# Binder design against an archaeal Mut7-C RNAse domain

A tryptophan on a loop of the target, an archaeal Mut7-C RNAse domain-containing protein, is the landmark of this binding site. Tyrosines and short stretches of helix complete the surface, which faces a 79-residue helical minibinder. All structures here are modeled, so every effect on binding is a prediction and not a measurement.

Target sequence: MKFIADRMLERLARWLRLFGYDTAGIMKQENEDDTLLELAQSEGRILISRDEALIRRAIKKGIKAYQVSSLEIIEQLREIQKEFNIKFEPLMNRCSLCNSPIRKVEPFEMELVRSKDYVYPARLESGTEFWICDKCGQVYWQGKHWENIMETVKKYFQ

Starting binder: MSEEERYIRREVRRLFKAFLHEYYLGPNLIPDFKEPTEEELEEMKEMFREFLEEQKGEDFSSDEYFEELYWEEIEERRQ

The predicted pose of the binder on its target:
């Protein structure tokens, strides 16, 4: 099950990627709506948007689409869970920023991690594991943010 | 601005990025930095102060620069 989100739902897209769902996004550009519809159709993606007119166009073209009604992220996630009957389990397999697969960083390549200006010495010395996106270079780890994600999932989606 | 001030400001800015990746904007999730309440901002200031002290010691102060750093990061991430 694959999604494509309009640019106004990028935060929701990042959450879906965190849960391991392939969720395409779009960069700011001319004719964004036409590009969204083309990608949804050619890649077999479910279009998600808050824009009623865009959703109506998608349905007219035979594209699976869902209109997100809430502005709040937890409620948006609940809408998607109900509509598509999917589970939310945080995974370390997909880049939240660019949607590419991520992989664990091996000891021989730790310079890829140390070179990032947001990776601080205490984290490097902590013995934690790191993951990296080969497409965009983003480095990930399971820090305090991850603990908060796990608590949120337990509270709202278990 | 003195060389010392420039160095301190650069280090505080760098560690603010690290703080956000550790607590709020981690690589797997980027929170929506809407207009926070005054209480939310004060809580974040306190957390960043504690984080900065842990990394650099008590001689580094973030309060003077916090709101500037916060809004700079929000603007940067919106692009």

That tryptophan is target W141. Binder E22, on helix 1, hydrogen-bonds to it and to target Y120, forms a salt bridge with target R123, and makes backbone hydrogen bonds with target K144 and H145. Nearby, binder H21 packs on target Y118 and W141, and binder K17 pairs with target D117. Helix 2 lies by target R11, R14 and W15, while helix 3 rests on target Y120.

Substitutions are always in the binder. Each variant is built on the reference, meaning the best design so far, and compared with it.

## Helix 1 and the aromatic patch

With the starting design as the baseline, A18G/P27W/P31Y raises predicted affinity. Binder A18 packs on target Y118 and Y120, whereas glycine only brushes them. In helix 2, W27 gives up the proline's contact with target Y140 without finding a stable partner, and Y31 just reaches target R11.

The clearer gains lie elsewhere: binder K17 now packs on target D117 and Y118, and binder H21 hydrogen-bonds to the backbone of target V139. Removing a methyl group may let helix 1 settle closer, though no substitution is tested alone. This variant becomes the reference.

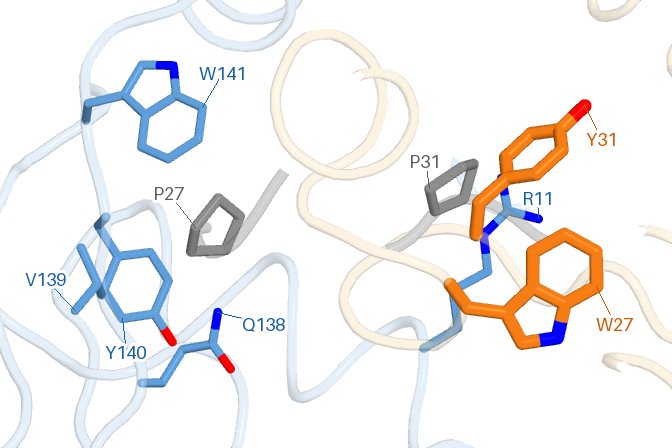
P31Y and P27W near target R11, Y140 and W141, with old side chains in gray, new ones in orange and target residues in blue. These views use one predicted model apiece and draw its polar contacts as dashes; a bond that most other predictions lack is treated as absent in the text.

For G18A/E22D/F51L, predicted affinity falls sharply, and the model finds no reliable binding pose. Aspartate keeps the charge of binder E22 but is a carbon shorter, so it may not reach target Y120, W141 and R123 together. The variant also restores the methyl at position 18 and removes the helix 3 ring that packs on target Y120, and either could contribute.

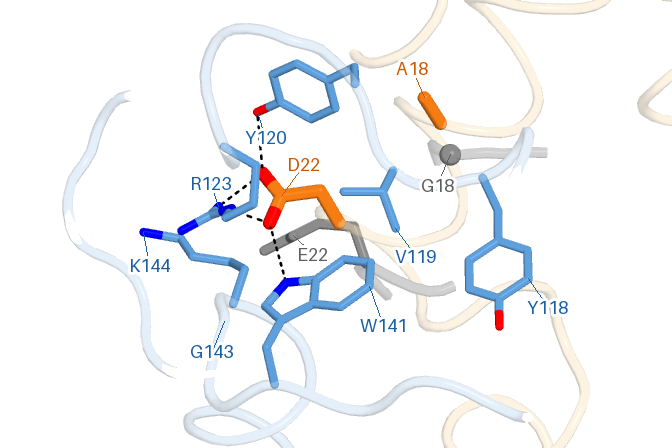
E22D and G18A with target Y118, Y120, R123 and W141.

In silico, the R14W/H21W/Y31W variant's affinity is about level with the reference. Binder W14 turns a glancing contact into packing on target D117 and P121, with a hydrogen bond to the D117 backbone. Binder W21 keeps target Y118 and W141 and adds Q138, but loses the bond to V139. Binder W31, like the tyrosine, only grazes target R11. The larger rings fit without a net benefit, so the reference stays.

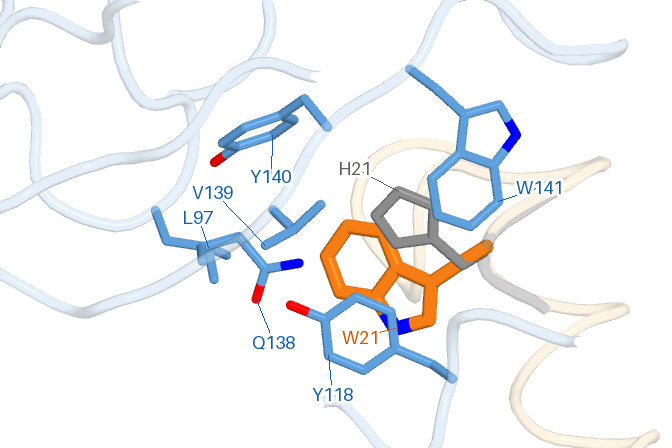
H21W beside target Y118, Q138, V139 and W141.

Against the reference, G18W/L25S/L29Y lowers predicted affinity greatly and leaves no dependable pose. Tryptophan probably crowds the space between binder position 18 and target Y118 and Y120. Serine also removes the loop leucine that packs on target Y140 and H145. Binder L29 has only faint contacts to lose, with target R14 and L97.

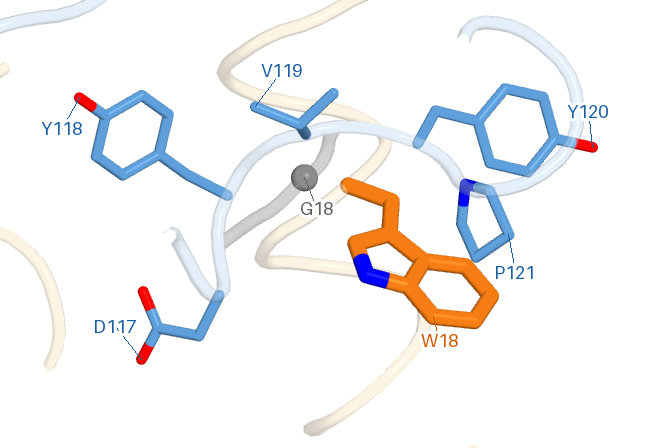
G18W facing target Y118, Y120 and P121.

The prediction for G18S/E22P/Y24S is a steep drop, with no convincing placement on the target. Proline removes the carboxylate of binder E22 and its backbone NH, and it tends to distort a helix. That seems a likelier cause than the small serine at position 18 or the loss of binder Y24, which merely skims target H145.

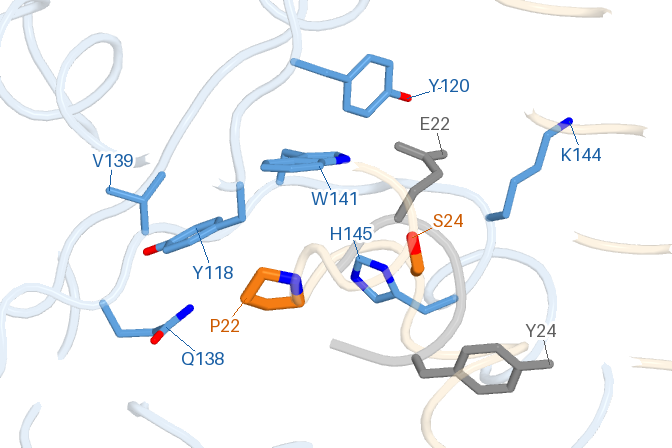
E22P and Y24S near target Y120, W141, K144 and H145.

## The loop and its flanking helices

In silico, the L15I/G18A/L25D variant's affinity declines relative to the reference, and the pose shifts. Binder I15 loses a faint contact with target Y120, and binder D25 keeps target H145 but not Y140. Alanine at 18 packs on target Y118 and Y120 again, while the K17 packing on target D117 and the H21 bond to target V139 disappear. Both arrived in the variant that introduced glycine, which supports the idea that it lets helix 1 sit closer, although the new charge in the loop may also matter.

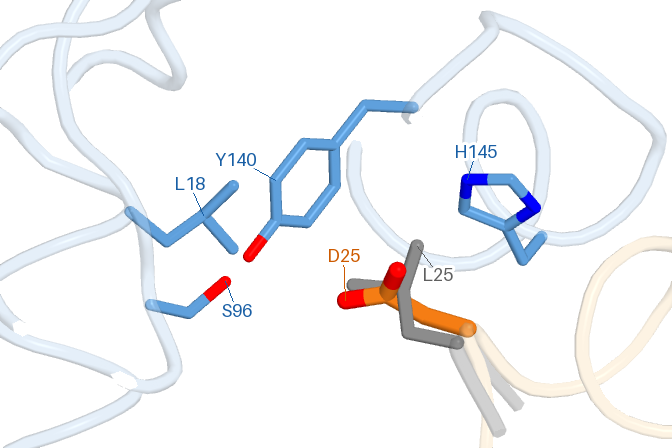
L25D with target L18, S96, Y140 and H145.

Compared with the reference, R14L/K17R/E22P cuts predicted affinity severely, and no pose is trustworthy. Binder R14 has little contact to lose, and arginine at 17 retains the charge that pairs with target D117. Suspicion again falls on the proline, which cannot reproduce the hydrogen bonds of binder E22.

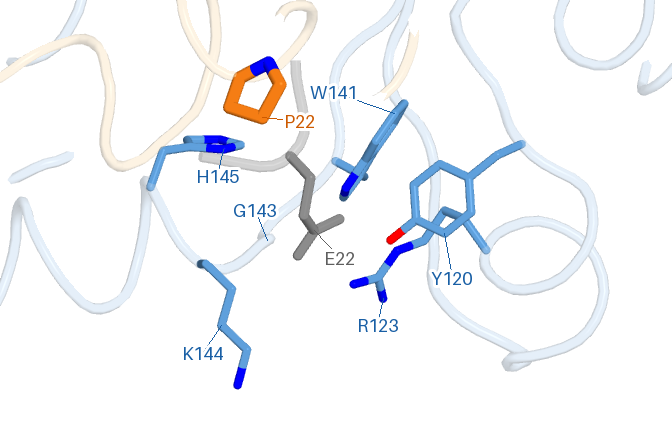
E22P among target Y120, R123, W141, K144 and H145.

For G18E/L25F/L29K, the affinity prediction is far lower and the binder's position is unresolved. Glutamate puts a long, charged side chain where glycine lies close to the target's tyrosines, not far from acidic target D117. Phenylalanine may fit poorly where binder L25 meets target Y140 and H145, and lysine at 29 brings like charge near target R14. These effects cannot be separated.

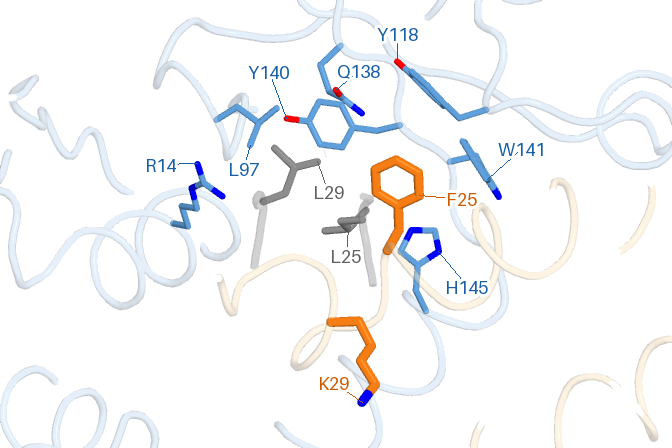
L25F and L29K near target R14, L97, Y140 and H145.

## Helix 2 and the R11–W15 face of the target

In silico, the N28E/D32L/P36M variant's affinity improves greatly over the reference. Binder N28 offers only a backbone hydrogen bond to target R14. Glutamate instead forms a salt bridge with target R11 and both hydrogen-bonds to and packs on target W15, a natural match for an arginine beside an indole NH. Positions 32 and 36 have no lasting target contact before or after.

The pose shifts as well. Binder L25 gains target W15 and I149, binder W27 now lies against target R14, W15, L18, S96 and L97, and binder Y31 packs on target R11. The H21 bond to target V139 is lost. E28 is the most visible explanation, but its two companions could help reposition the helix. All three carry forward in the new reference.

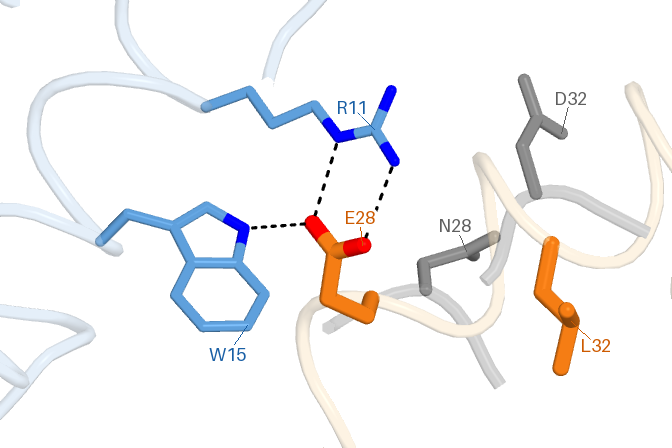
N28E and D32L with target R11 and W15.

From this baseline, K17Y/E22R/L25I lowers predicted affinity drastically and yields no credible pose. Arginine at 22 sets a positive charge against target R123, and tyrosine at 17 cannot form the salt bridge with target D117. Isoleucine also changes the shape presented to target W15, H145 and I149.

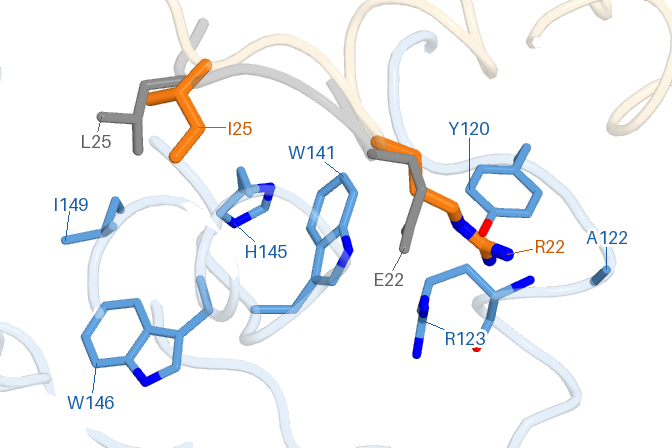
E22R and L25I near target R123, W141, H145 and I149.

The computed affinity of L25Y/Y31F/E35D is lower. Binder Y25 keeps target H145 and I149 but trades W15 for L18, so the ring may fill this hydrophobic spot less well than leucine. Binder F31 still packs on target R11 without the hydroxyl, while the shorter D35 loses a marginal contact with that arginine.

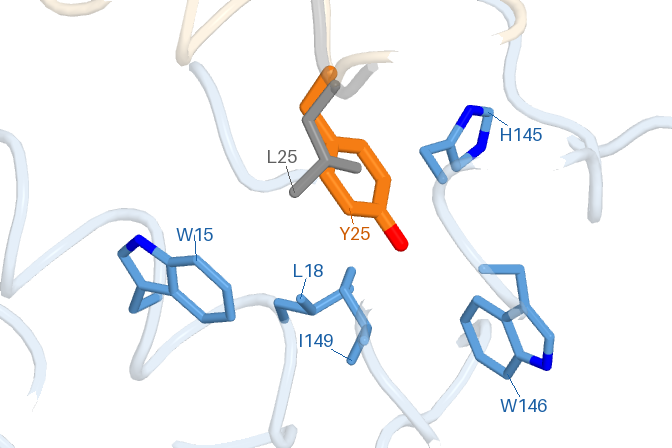
L25Y beside target W15, L18, H145 and I149.

In silico, the K17R/W27F/Y31G variant's affinity falls far below the reference. Binder R17 preserves the lysine's packing and salt bridge, so the visible losses are in helix 2. Binder F27 keeps target R14, W15 and S96 but no longer reaches L18 or L97, and glycine at 31 leaves target R11. The full indole and the tyrosine ring may both help seat this helix.

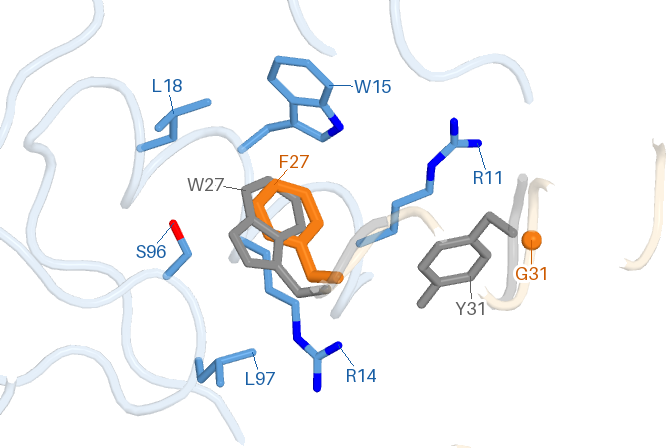
W27F and Y31G with target R11, R14, W15, L18 and L97.

## Across the two binder helices

Relative to the reference, R14W/E22M/Y31E reduces predicted affinity heavily, and the model cannot place the binder with confidence. Methionine has roughly the reach of binder E22 but no carboxylate for target Y120, W141 and R123. Binder Y31 also loses the ring that lies on target R11. Tryptophan at 14, which replaces an arginine packed on target P121, appears in an earlier neutral variant and is the weaker suspect.

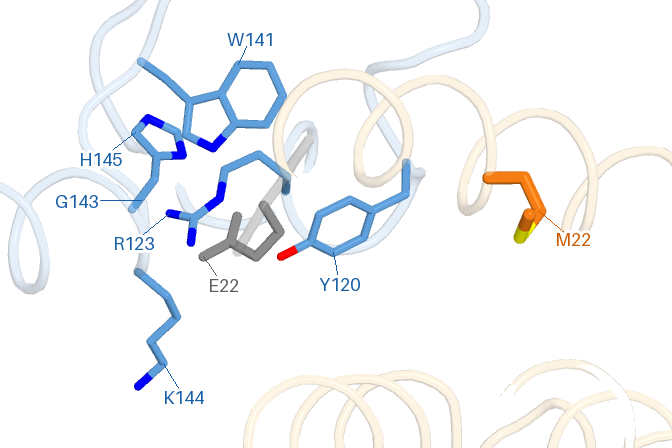
E22M among target Y120, R123, W141 and K144.

For H21L/L25M/Y31P, predicted affinity is down by a wide margin. Binder L21 keeps the histidine's partners, target Y118 and W141, and binder P31 still touches target R11. However, binder M25 loses target W15, binder K17 loses its salt bridge, and binder R14 moves from target P121 to D117. Proline may also strain helix 2, but the contacts only partly explain so large a drop.

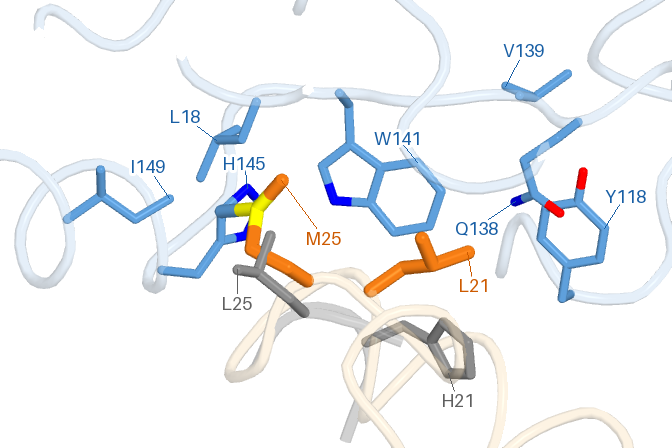
H21L and L25M near target Y118, W141, H145 and I149.

In silico, the L25K/Y31N/E35K variant's affinity is much poorer than the reference's, with no settled pose. Lysine at 25 brings a charge to the largely nonpolar surface of target W15, H145 and I149. Asparagine removes the ring on target R11, and lysine at 35 could repel that same arginine.

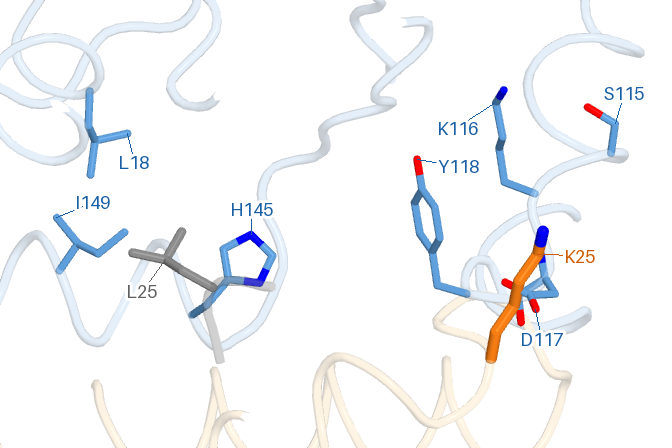
L25K with target L18, H145 and I149.

With the reference as the baseline, L25G/E28G/Y31G lowers predicted affinity. Binder G25 keeps only a trace of contact with target H145. Binder G28 exchanges its interactions with target R11 and W15 for a backbone bond to target R14, and binder G31 has no stable partner. The drop is smaller than in several variants that retain more contacts, perhaps because glycine removes interactions without introducing clashes.

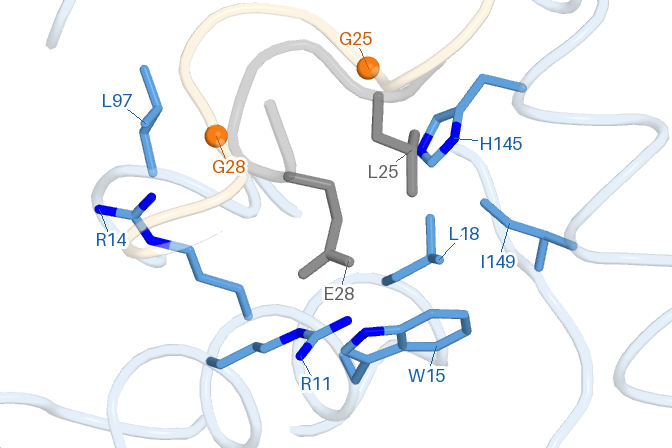
L25G and E28G near target R11, R14, W15 and H145.

The modeled affinity of L15K/L25Q/E35Q is also lower. Binder Q25 holds target I149 but loses W15 and H145, consistent with a polar amide suiting this spot less than leucine. Binder K15 gives up faint contacts with target Y120 and P121, and binder Q35 still grazes target R11. A new backbone bond from binder Y23 to target N148 does not appear to compensate.

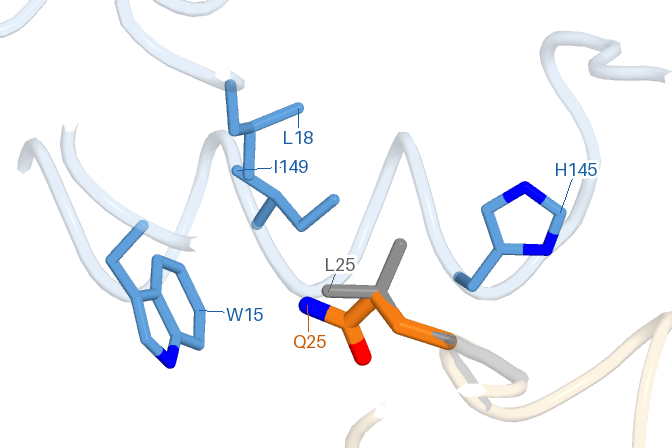
L25Q beside target W15, L18, H145 and I149.

In silico, the Y23F/W27P/E28P variant's affinity declines steeply from the reference. Binder F23 packs on target K144 just as tyrosine does. The adjacent prolines, however, replace the broad packing of binder W27 and the polar bonds of binder E28 with slight contacts around target R14 and L97. Binder L25 loses target W15 and H145 too, suggesting that the loop relies on the start of helix 2 for its position.

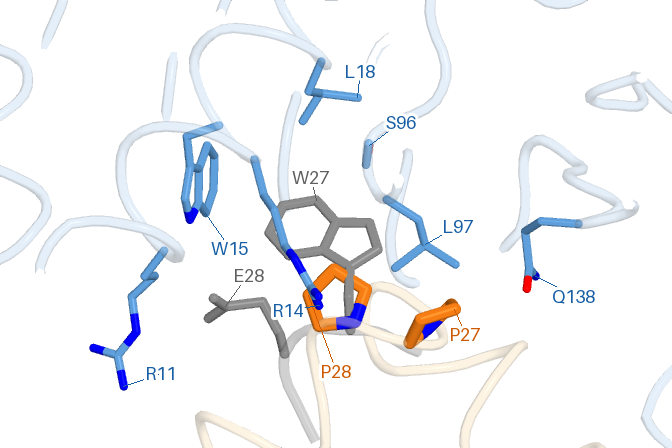
W27P and E28P with target R11, R14, W15 and L97.

## What the target wants from a binder

The best design is the starting binder with A18G/P27W/N28E/P31Y/D32L/P36M. It has a confidently modeled interface and far higher predicted affinity than the start.

Final binder: MSEEERYIRREVRRLFKGFLHEYYLGWELIYLFKEMTEEELEEMKEMFREFLEEQKGEDFSSDEYFEELYWEEIEERRQ

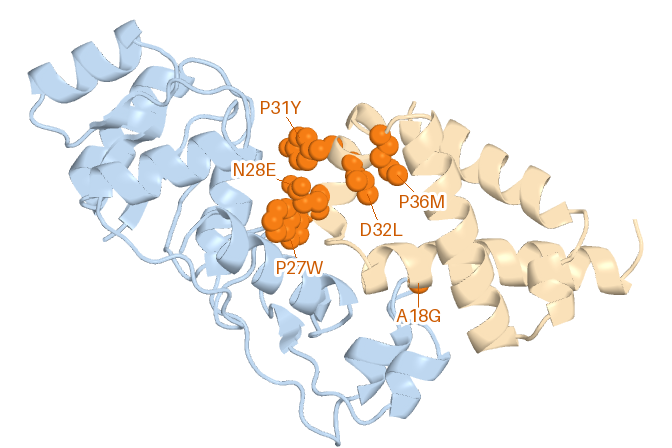
The final complex, with the target in pale blue, the binder in pale orange and side chains that differ from the start as orange spheres.

On helix 1, the predictions favor glutamate at binder position 22, bridging target Y120, W141 and R123. Every variant that replaces it loses a reliable pose, although each carries other substitutions too. They also favor glycine at 18 beside the target's tyrosines, a positive side chain at 17 for target D117, and a ring such as histidine at 21 against target Y118 and W141. Binder Y23 on target K144, and binder F51 and Q55 on target Y120, add supporting contacts.

In the loop and helix 2, the predictions favor leucine at binder position 25 against target W15, H145 and I149, and tryptophan at 27 spanning target R14, W15, L18, S96 and L97. They favor glutamate at 28 for target R11 and W15, with an aromatic ring at 31 lying on target R11.

The changes to avoid, on these predictions, are a shorter, neutral or positive residue at 22, bulk at 18, polar or charged groups at 25, and prolines in the contacting stretches of either helix. Extra aromatic bulk at 14, 21 and 31, tried together, brings no predicted gain.